The starting design is a helical minibinder of 65 residues that lies across loops of a probable acetyltransferase, a phosphonate metabolism protein from Thermus thermophilus. All structures and binding effects described here are computed, not measured.

Target sequence: MPWPDPIVAPTARVRGSQLARYTCVGEESVLEESVLGDYSYVMERCFLQNAHLGRFVSVAAHVCLGAPEHPLDRPSTHHFTYRSAQYGLGEDGKAFFHWRGLQKVEVDHDVWIGHGAVVLAGVRIGRGAVVGAGSVVTRDVPPYRASGPTSPPWSTSSW

Starting binder: SKERLIAEIMHRYMEAANKQGLPPQPKFVFSVLEKMSEEELREALKIARNPRKLEAFVKKWRREN

Backbone model:
């Protein structure tokens, strides 16, 4: 049902997640165990795992929220569709990977996350921050600051 | 309805801003749109896929109202 109910694209996969009013999830995006506050938008081809977004959060295309800190030993060229399966690699089916993958990513209100950014599990992004396109965010981002290789202007609350 | 117009404007704006790599101002834009008349919202809808034009339109409206 359209507004105020969430708009979830036909190819998106949403499991165990809570979507508030006026939210949108774009084509081919995967949301698992995640929360979107009012007016938060997730564009196409994103992967969100245990990501808790506040209100008015904008997630551009090809963003990964909740990535494990540990990359695969043998990355594949056909990789993007199999990221969730990759979390279980290793000898013990690995409690460490499951624990890291379950760590929450917190994205506070009015945050913009630029195209292609990767935010590791356990990271907290403060209100009004801008995460630059293509960034790999490994530590918490304070409010009203850019993170990553570019610093686009803040224009929401600080606008 | 006004709510439906606002939601469609916001959707077009957010999609376009993100595709162009422009940081959107969703809270600000929404706060001004909800004060507009239905006629004004229909004008905003025509330009909603151009984030810079929509933001300029909204800023002008706020200054004048």
């Amino acid at each position: 049902m359209p507004w105020p109910d969430p708009i979830v694209a036909p190819t998106a996969r949403v499991r165990g997640s809570q979507l508030a009013r006026y939210t949108c999830v774009g084509e081919e995006s995967v949301l698992e165990e995640s929360v979107l506050g009012d007016y938060s938008y997730v564009m196409e081809r994103c992967f969100l795992q245990n990501a808790h977004l506040g209100r008015f959060v904008s997630v551009a295309a090809h963003v990964c929220l909740g990535a494990p800190e540990h990359p695969l030993d043998r990355p594949s060229t056909h990789h993007f569709t199999y990221r969730s399966a990759q979390y279980g690699l290793g000898e013990d089916g690995k409690a460490f990977f499951h624990w890291r993958g379950l760590q929450k990513v917190e994205v506070d209100h009015d945050v913009w996350i630029g195209h292609g950014a990767v935010v590791l599990a356990g990271v907290r992004i403060g209100r009004g921050a801008v995460v630059g396109a293509g960034s790999v965010v490994t530590r918490d981002v304070p409010p009203y600051r850019a993170s990553g290789p570019t610093s686009p202007p803040w224009s929401t609350s600080s606008w | 309805s006004k709510e439906r117009l606002i939601a469609e404007i916001m959707h077009r704006y957010m999609e376009a801003a993100n595709k162009q790599g422009l940081p959107p101002q969703p809270k600000f834009v929404f706060s001004v749109l909800e004060k507009m008349s239905e006629e004004e919202l229909r004008e905003a809808l025509k330009i909603a896929r151009n984030p810079r034009k929509l933001e300029a339109f909204v800023k002008k409206w706020r200054r004048e109202n």

Along the binder's first helix, Ala7, His11 and Met14 cover the target's Trp3, Tyr22 and Tyr41. Binder Asn18 hydrogen-bonds to target Ser58 and Trp112, and binder Lys19 pairs with target Glu44. The binder's Pro23 and Pro24 rest on target Trp112, and its second helix meets target Tyr39, Phe56 and Asp110.

## Round 1: Asn18

Is alanine in place of Asn18 affinity-enhancing, affinity-reducing or affinity-neutral?

Affinity-reducing, by prediction. Besides its hydrogen bonds, the asparagine contacts target Met43 and Ala60. Alanine probably offers too little to replace these interactions, and the variant cannot be placed reliably. The starting design remains the current lead.

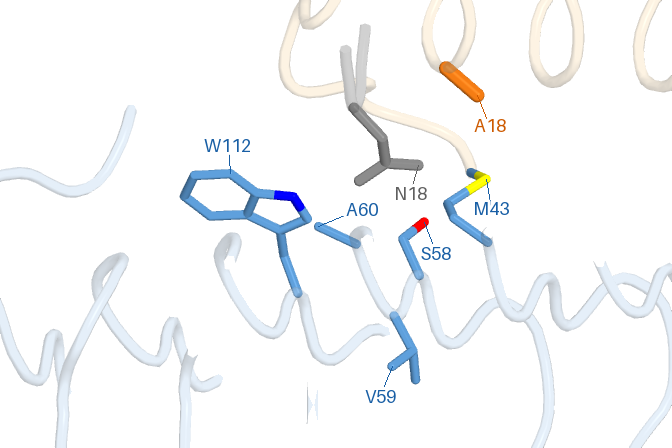
Alanine (orange) in place of Asn18 (gray), with target Met43, Ser58, Ala60 and Trp112 in blue. In every panel, a dashed line is a polar contact in that particular model; the text goes by what most predictions agree on, which may be fewer bonds.

## Round 2: Gln25 and Phe30

Do arginine in place of Gln25 and histidine in place of Phe30 make a weaker or stronger partner?

Stronger, the prediction suggests, and both edits are kept. Histidine lies against target Tyr39 and Phe56 as phenylalanine does, while position 25 has no lasting contact either way. The contacts do not explain the gain.

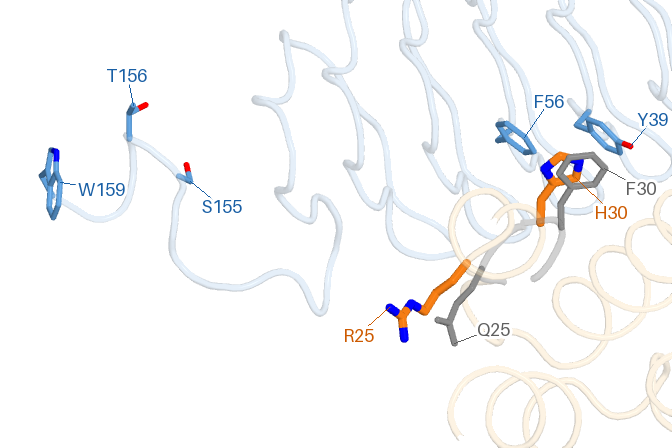
Arginine in place of Gln25 and histidine in place of Phe30, with target Tyr39, Phe56 and Trp159.

## Round 3: His11 and Asn18

Isoleucine in place of both His11 and Asn18: better, worse or a tie?

Far worse, as computed, with no dependable binding position. In the current lead, His11 rests on target Trp3 and Tyr41, and Asn18 supplies hydrogen bonds. Branched isoleucine may fit either site poorly, but the effects cannot be separated.

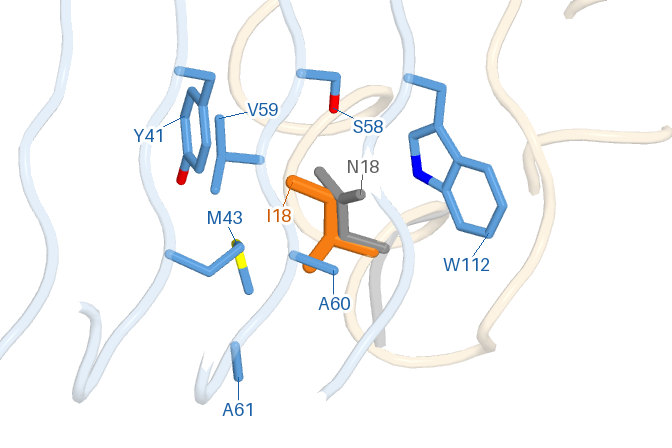
Isoleucine in place of Asn18, overlaid on the earlier pose, with target Met43, Ser58 and Trp112.

## Round 4: Glu3 and Arg4

Suppose the binder has tryptophan in place of Glu3 and valine in place of Arg4. What happens to binding?

It is predicted to weaken sharply, and the binder's placement becomes uncertain. Glu3 hydrogen-bonds to target Tyr22, whereas Arg4 only grazes target Trp3. Losing that bond may matter, though either edit could be responsible.

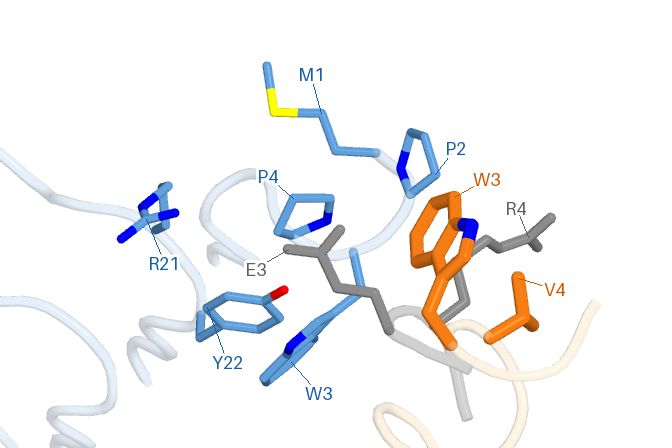
Tryptophan in place of Glu3 and valine in place of Arg4, with target Trp3 and Tyr22.

## Round 5: Lys27

Does glutamate in place of Lys27 enhance affinity, reduce it or leave it alone?

It greatly enhances predicted affinity and joins the current lead. Lysine sits near the target's Arg127, which is also positive. Glutamate forms a salt bridge there, keeps the contact with target Phe56 and adds a backbone hydrogen bond to target Asp110. These gains apparently outweigh having Asp110's negative charge nearby.

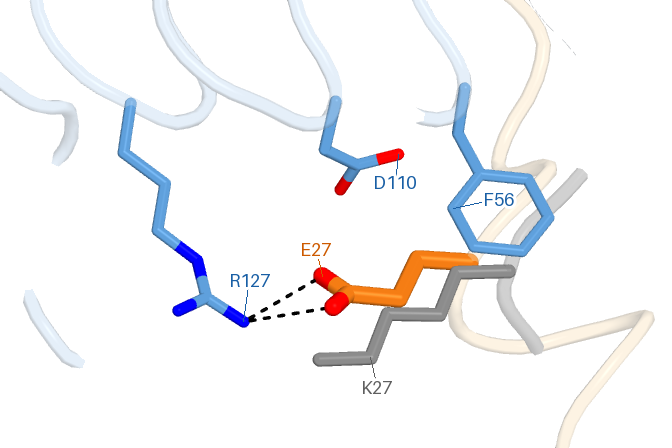
Glutamate in place of Lys27, with target Phe56, Asp110 and Arg127.

## Round 6: Asn18

With Glu27 now present, does alanine in place of Asn18 make a weaker or stronger partner?

Much weaker, as modelled. Alanine still touches target Met43 and Ala60 but cannot hydrogen-bond to Ser58 and Trp112, a likely cause of the drop. Binder Glu15 also loses contact with target Tyr41.

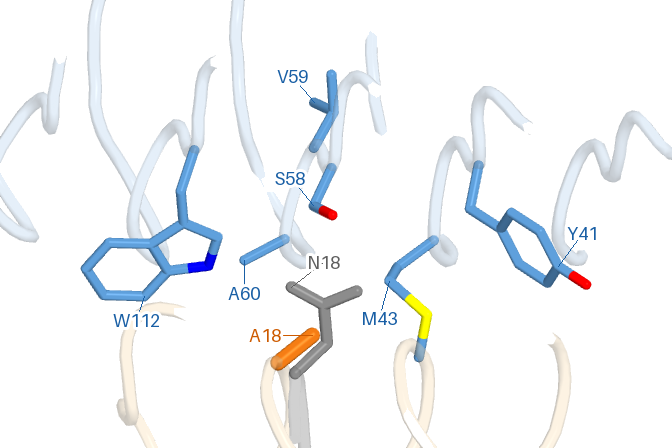
Alanine in place of Asn18, with target Tyr41, Met43, Ser58, Ala60 and Trp112.

## Round 7: His30 and Lys59

Valine in place of both His30 and Lys59: better, worse or a tie?

Far worse, by prediction. Valine at 30 still meets target Tyr39 and Phe56, and position 59 has no consistent contact before or after. Those aromatic residues may prefer a ring as their neighbour, but the paired edits leave this unproven.

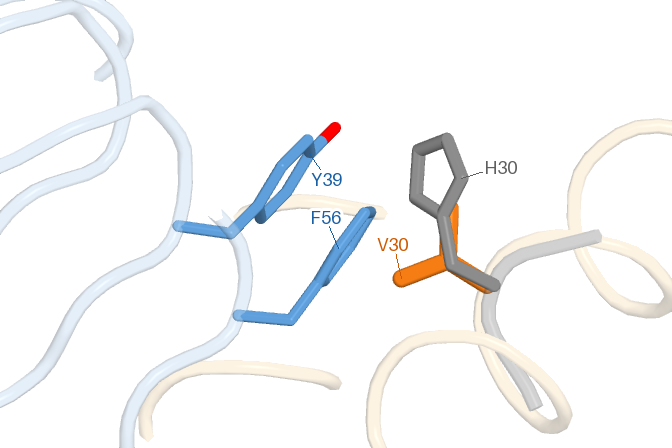
Valine in place of His30, with target Tyr39 and Phe56.

## Round 8: Lys19

Suppose arginine goes in place of Lys19. How does binding respond?

It is expected to improve, and the edit is kept. By this stage the lysine touches target Met43 without its original salt bridge to target Glu44. Arginine makes both contacts, plausibly through its longer reach and broader charged tip. Binder Glu15 also gains contact with Met43.

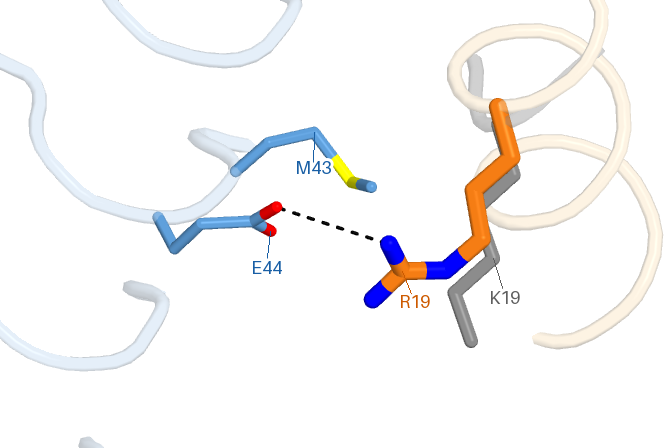
Arginine in place of Lys19, with target Met43 and Glu44.

## Round 9: Pro24 and Phe28

Are asparagine in place of Pro24 and tyrosine in place of Phe28 together affinity-enhancing, affinity-reducing or affinity-neutral?

Roughly affinity-neutral, as computed, so neither is adopted. Asparagine trades proline's packing against target Ser58 and Trp112 for a hydrogen bond to Ser58, perhaps an even exchange. Either ring at 28 meets target Trp159, which binder Glu55 now also touches.

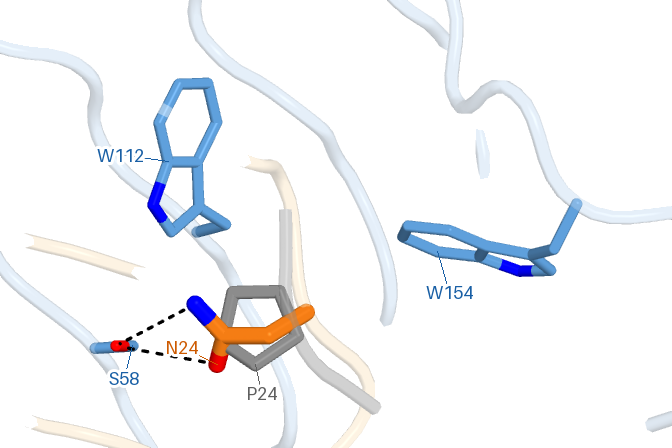
Asparagine in place of Pro24, with target Ser58, Trp112 and Trp154.

## Round 10: Glu15 and Arg19

With aspartate in place of Glu15 and lysine in place of Arg19, is the binder a weaker or stronger partner?

Much weaker, the prediction says. Both edits preserve charge but shorten reach. Position 15 gains a hydrogen bond to target Tyr41 but leaves Met43, and position 19 loses its bridge to target Glu44. Binder Asn18 also slips off target Ala60.

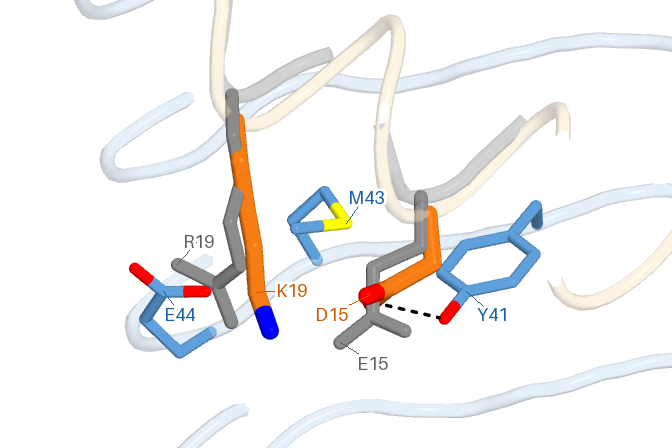
Aspartate in place of Glu15 and lysine in place of Arg19, with target Tyr41, Met43 and Glu44.

## Round 11: Glu15

Aspartate in place of Glu15 on its own: better, worse or a tie?

Worse, as modelled, though less so than the pair. Aspartate again bonds to target Tyr41 and gives up Met43, while binder Met10, His11 and Met14 lose contact with target Phe56, Tyr41 and Ser58, respectively. The longer glutamate seems to seat the helix better.

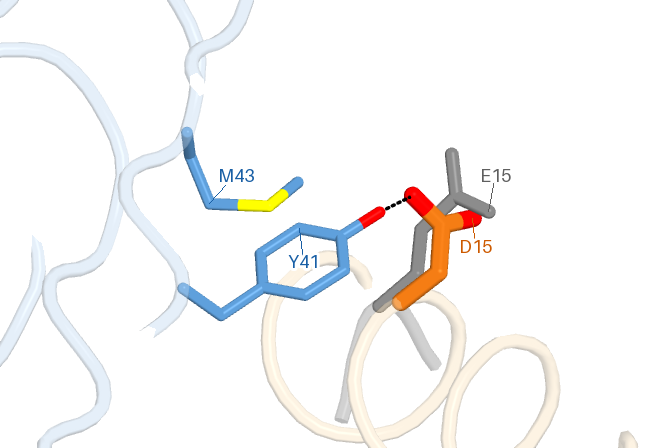
Aspartate in place of Glu15, with target Tyr41 and Met43.

## Round 12: Arg62

Suppose tryptophan stands in place of Arg62. What happens to binding?

Little change is predicted, and the current lead stays. Arginine only brushes target Trp159 and tryptophan finds no stable partner, suggesting a peripheral position. Elsewhere, binder Arg4 gains a hydrogen bond to the backbone of target Trp3.

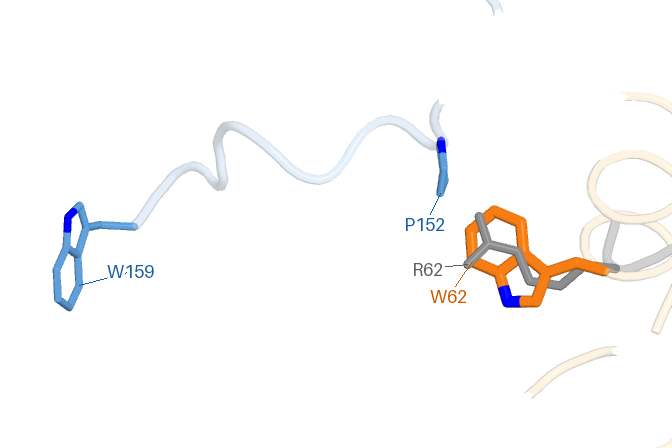
Tryptophan in place of Arg62, with target Pro152 and Trp159.

## Round 13: Glu8 and Glu27

Do isoleucine in place of Glu8 and methionine in place of Glu27 enhance, reduce or preserve affinity?

They roughly preserve computed affinity and are not kept. Isoleucine settles against target Trp3. Methionine loses the bridge to target Arg127 but keeps Phe56 and Asp110 and adds His109. Removing lysine's charge may therefore be much of round 5's benefit, unless the new packing masks a loss.

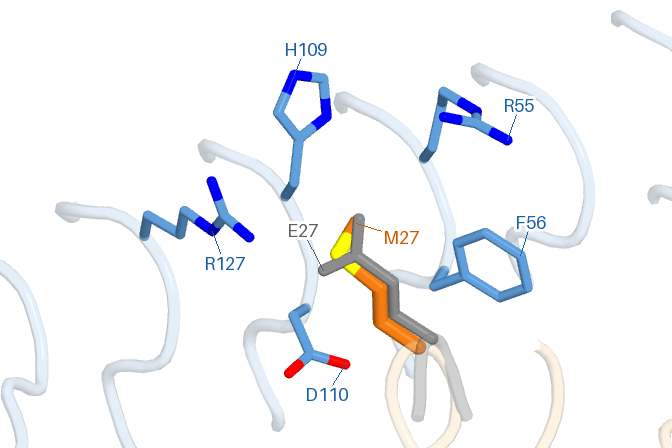
Methionine in place of Glu27, with target Phe56, His109, Asp110 and Arg127.

## Round 14: Arg25 and Arg62

Do alanine in place of Arg25 and serine in place of Arg62 make a weaker or stronger partner?

Apparently neither, by prediction, so both arginines stay. Each only skims the target, which may be why they are dispensable. Serine makes no lasting contact, while the alanine and binder Glu55 rest against target Trp159.

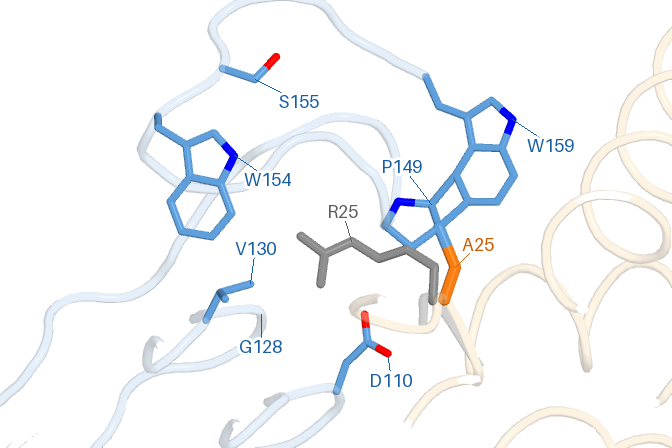
Alanine in place of Arg25, with target Asp110, Val130, Trp154 and Trp159.

## Round 15: Ile6 and Arg25

Methionine in place of both Ile6 and Arg25: better, worse or a tie?

Far worse, as computed, and no reliable arrangement emerges. Ile6 has only glancing contact with target Tyr39, as does Arg25 around target Val130 and Trp159. Such light contacts do not explain so large a loss.

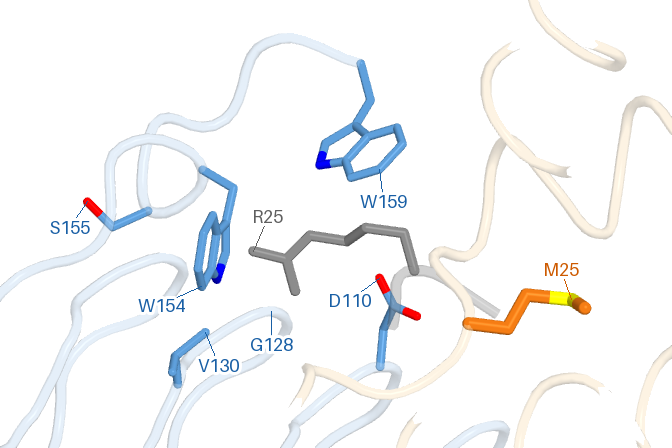
Methionine in place of Arg25, overlaid on the earlier pose, with target Asp110, Val130, Trp154 and Trp159.

## Round 16: Arg19

Suppose glutamate goes in place of Arg19. What becomes of binding?

It is expected to weaken. The salt bridge to target Glu44 disappears and contact with target Met43 becomes faint, consistent with this site preferring a long, positive side chain.

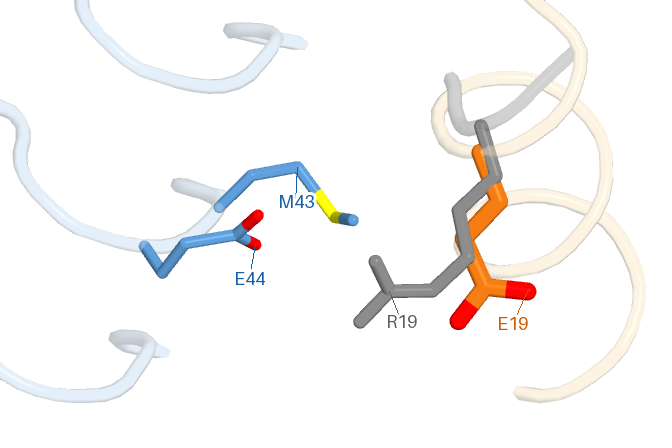
Glutamate in place of Arg19, with target Met43 and Glu44.

## Round 17: Asn18

Is methionine in place of Asn18 affinity-enhancing, affinity-reducing or affinity-neutral?

About affinity-neutral, as modelled, so asparagine stays. Methionine gives up the hydrogen bonds but spreads across target Tyr41, Met43, Ser58, Val59, Ala60 and Trp112. A long, flexible side chain can apparently compensate through packing, which alanine is too small to do.

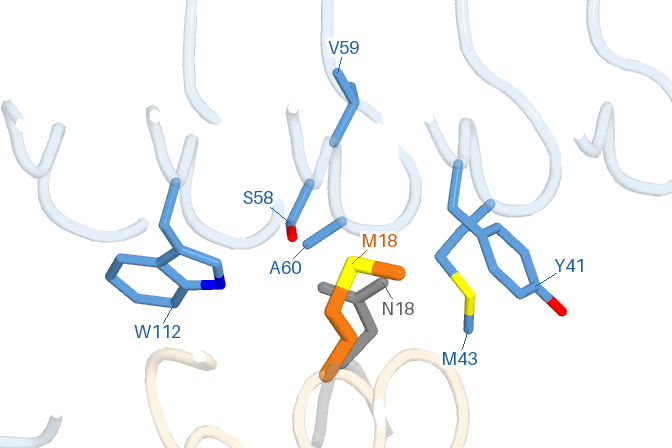
Methionine in place of Asn18, with target Tyr41, Met43, Ser58 and Trp112.

## Round 18: Met14 and Pro26

Do glutamine in place of Met14 and alanine in place of Pro26 make a weaker or stronger partner?

Stronger, the prediction indicates, and both are kept. Glutamine retains contact with target Tyr41 and hydrogen-bonds to Ser58 and the Tyr39 backbone. Alanine stays against target Phe56 and gains a backbone hydrogen bond to Asp110, plausibly through the amide hydrogen that proline lacks. Binder Arg4 also bonds to the target's Trp3 backbone, and binder Pro23 reaches target Pro152. Neither edit can be credited alone.

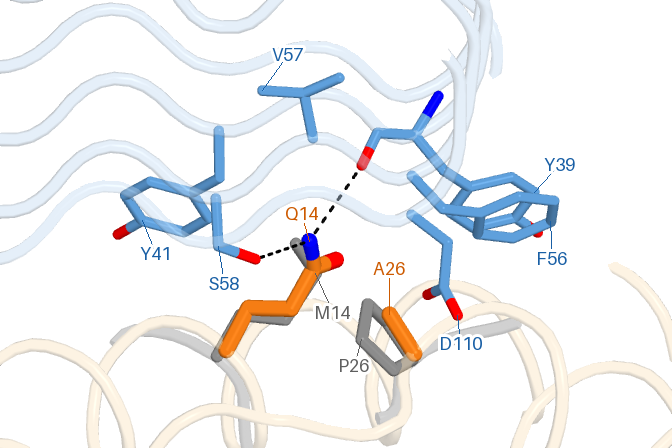
Glutamine in place of Met14 and alanine in place of Pro26, with target Tyr39, Tyr41, Phe56, Ser58 and Asp110.

## Which design comes out best?

The round 18 design, carrying Gln14, Arg19, Arg25, Ala26, Glu27 and His30, is predicted to bind far better than the start, with a confidently modelled interface.

Its sequence: SKERLIAEIMHRYQEAANRQGLPPRAEFVHSVLEKMSEEELREALKIARNPRKLEAFVKKWRREN

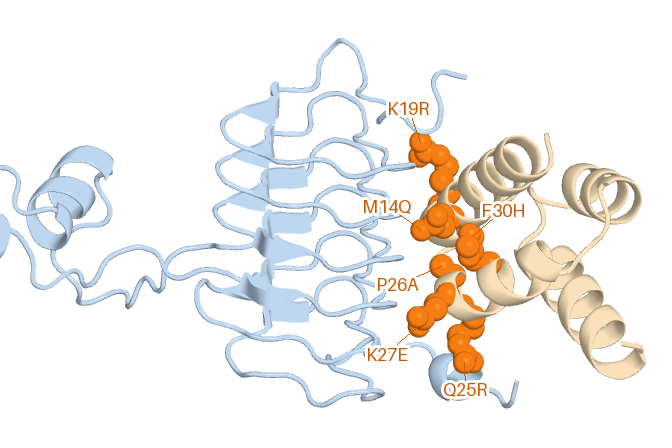
The whole final complex, with the target pale blue, the binder pale orange and the changed side chains as orange spheres.

## What does this target want from a binder?

On the binder's first helix, the predictions favor side chains with enough reach: glutamate at 15 to span target Tyr41 and Met43, and arginine at 19 to pair with target Glu44. Position 18 needs either asparagine's hydrogen bonds to target Ser58 and Trp112 or methionine's broad packing.

On the second helix, they favor glutamate at 27 near target Arg127, with methionine a possible alternative, and probably a ring at 30 against target Tyr39 and Phe56. Glutamine at 14 and alanine at 26, both adding hydrogen bonds, are favored as a pair. Position 62 appears tolerant.

The predictions argue against aspartate at 15, alanine at 18, glutamate at 19 and lysine at 27. Edits at binder positions 3, 4, 6 and 11 also call for caution, although those losses come only from paired edits.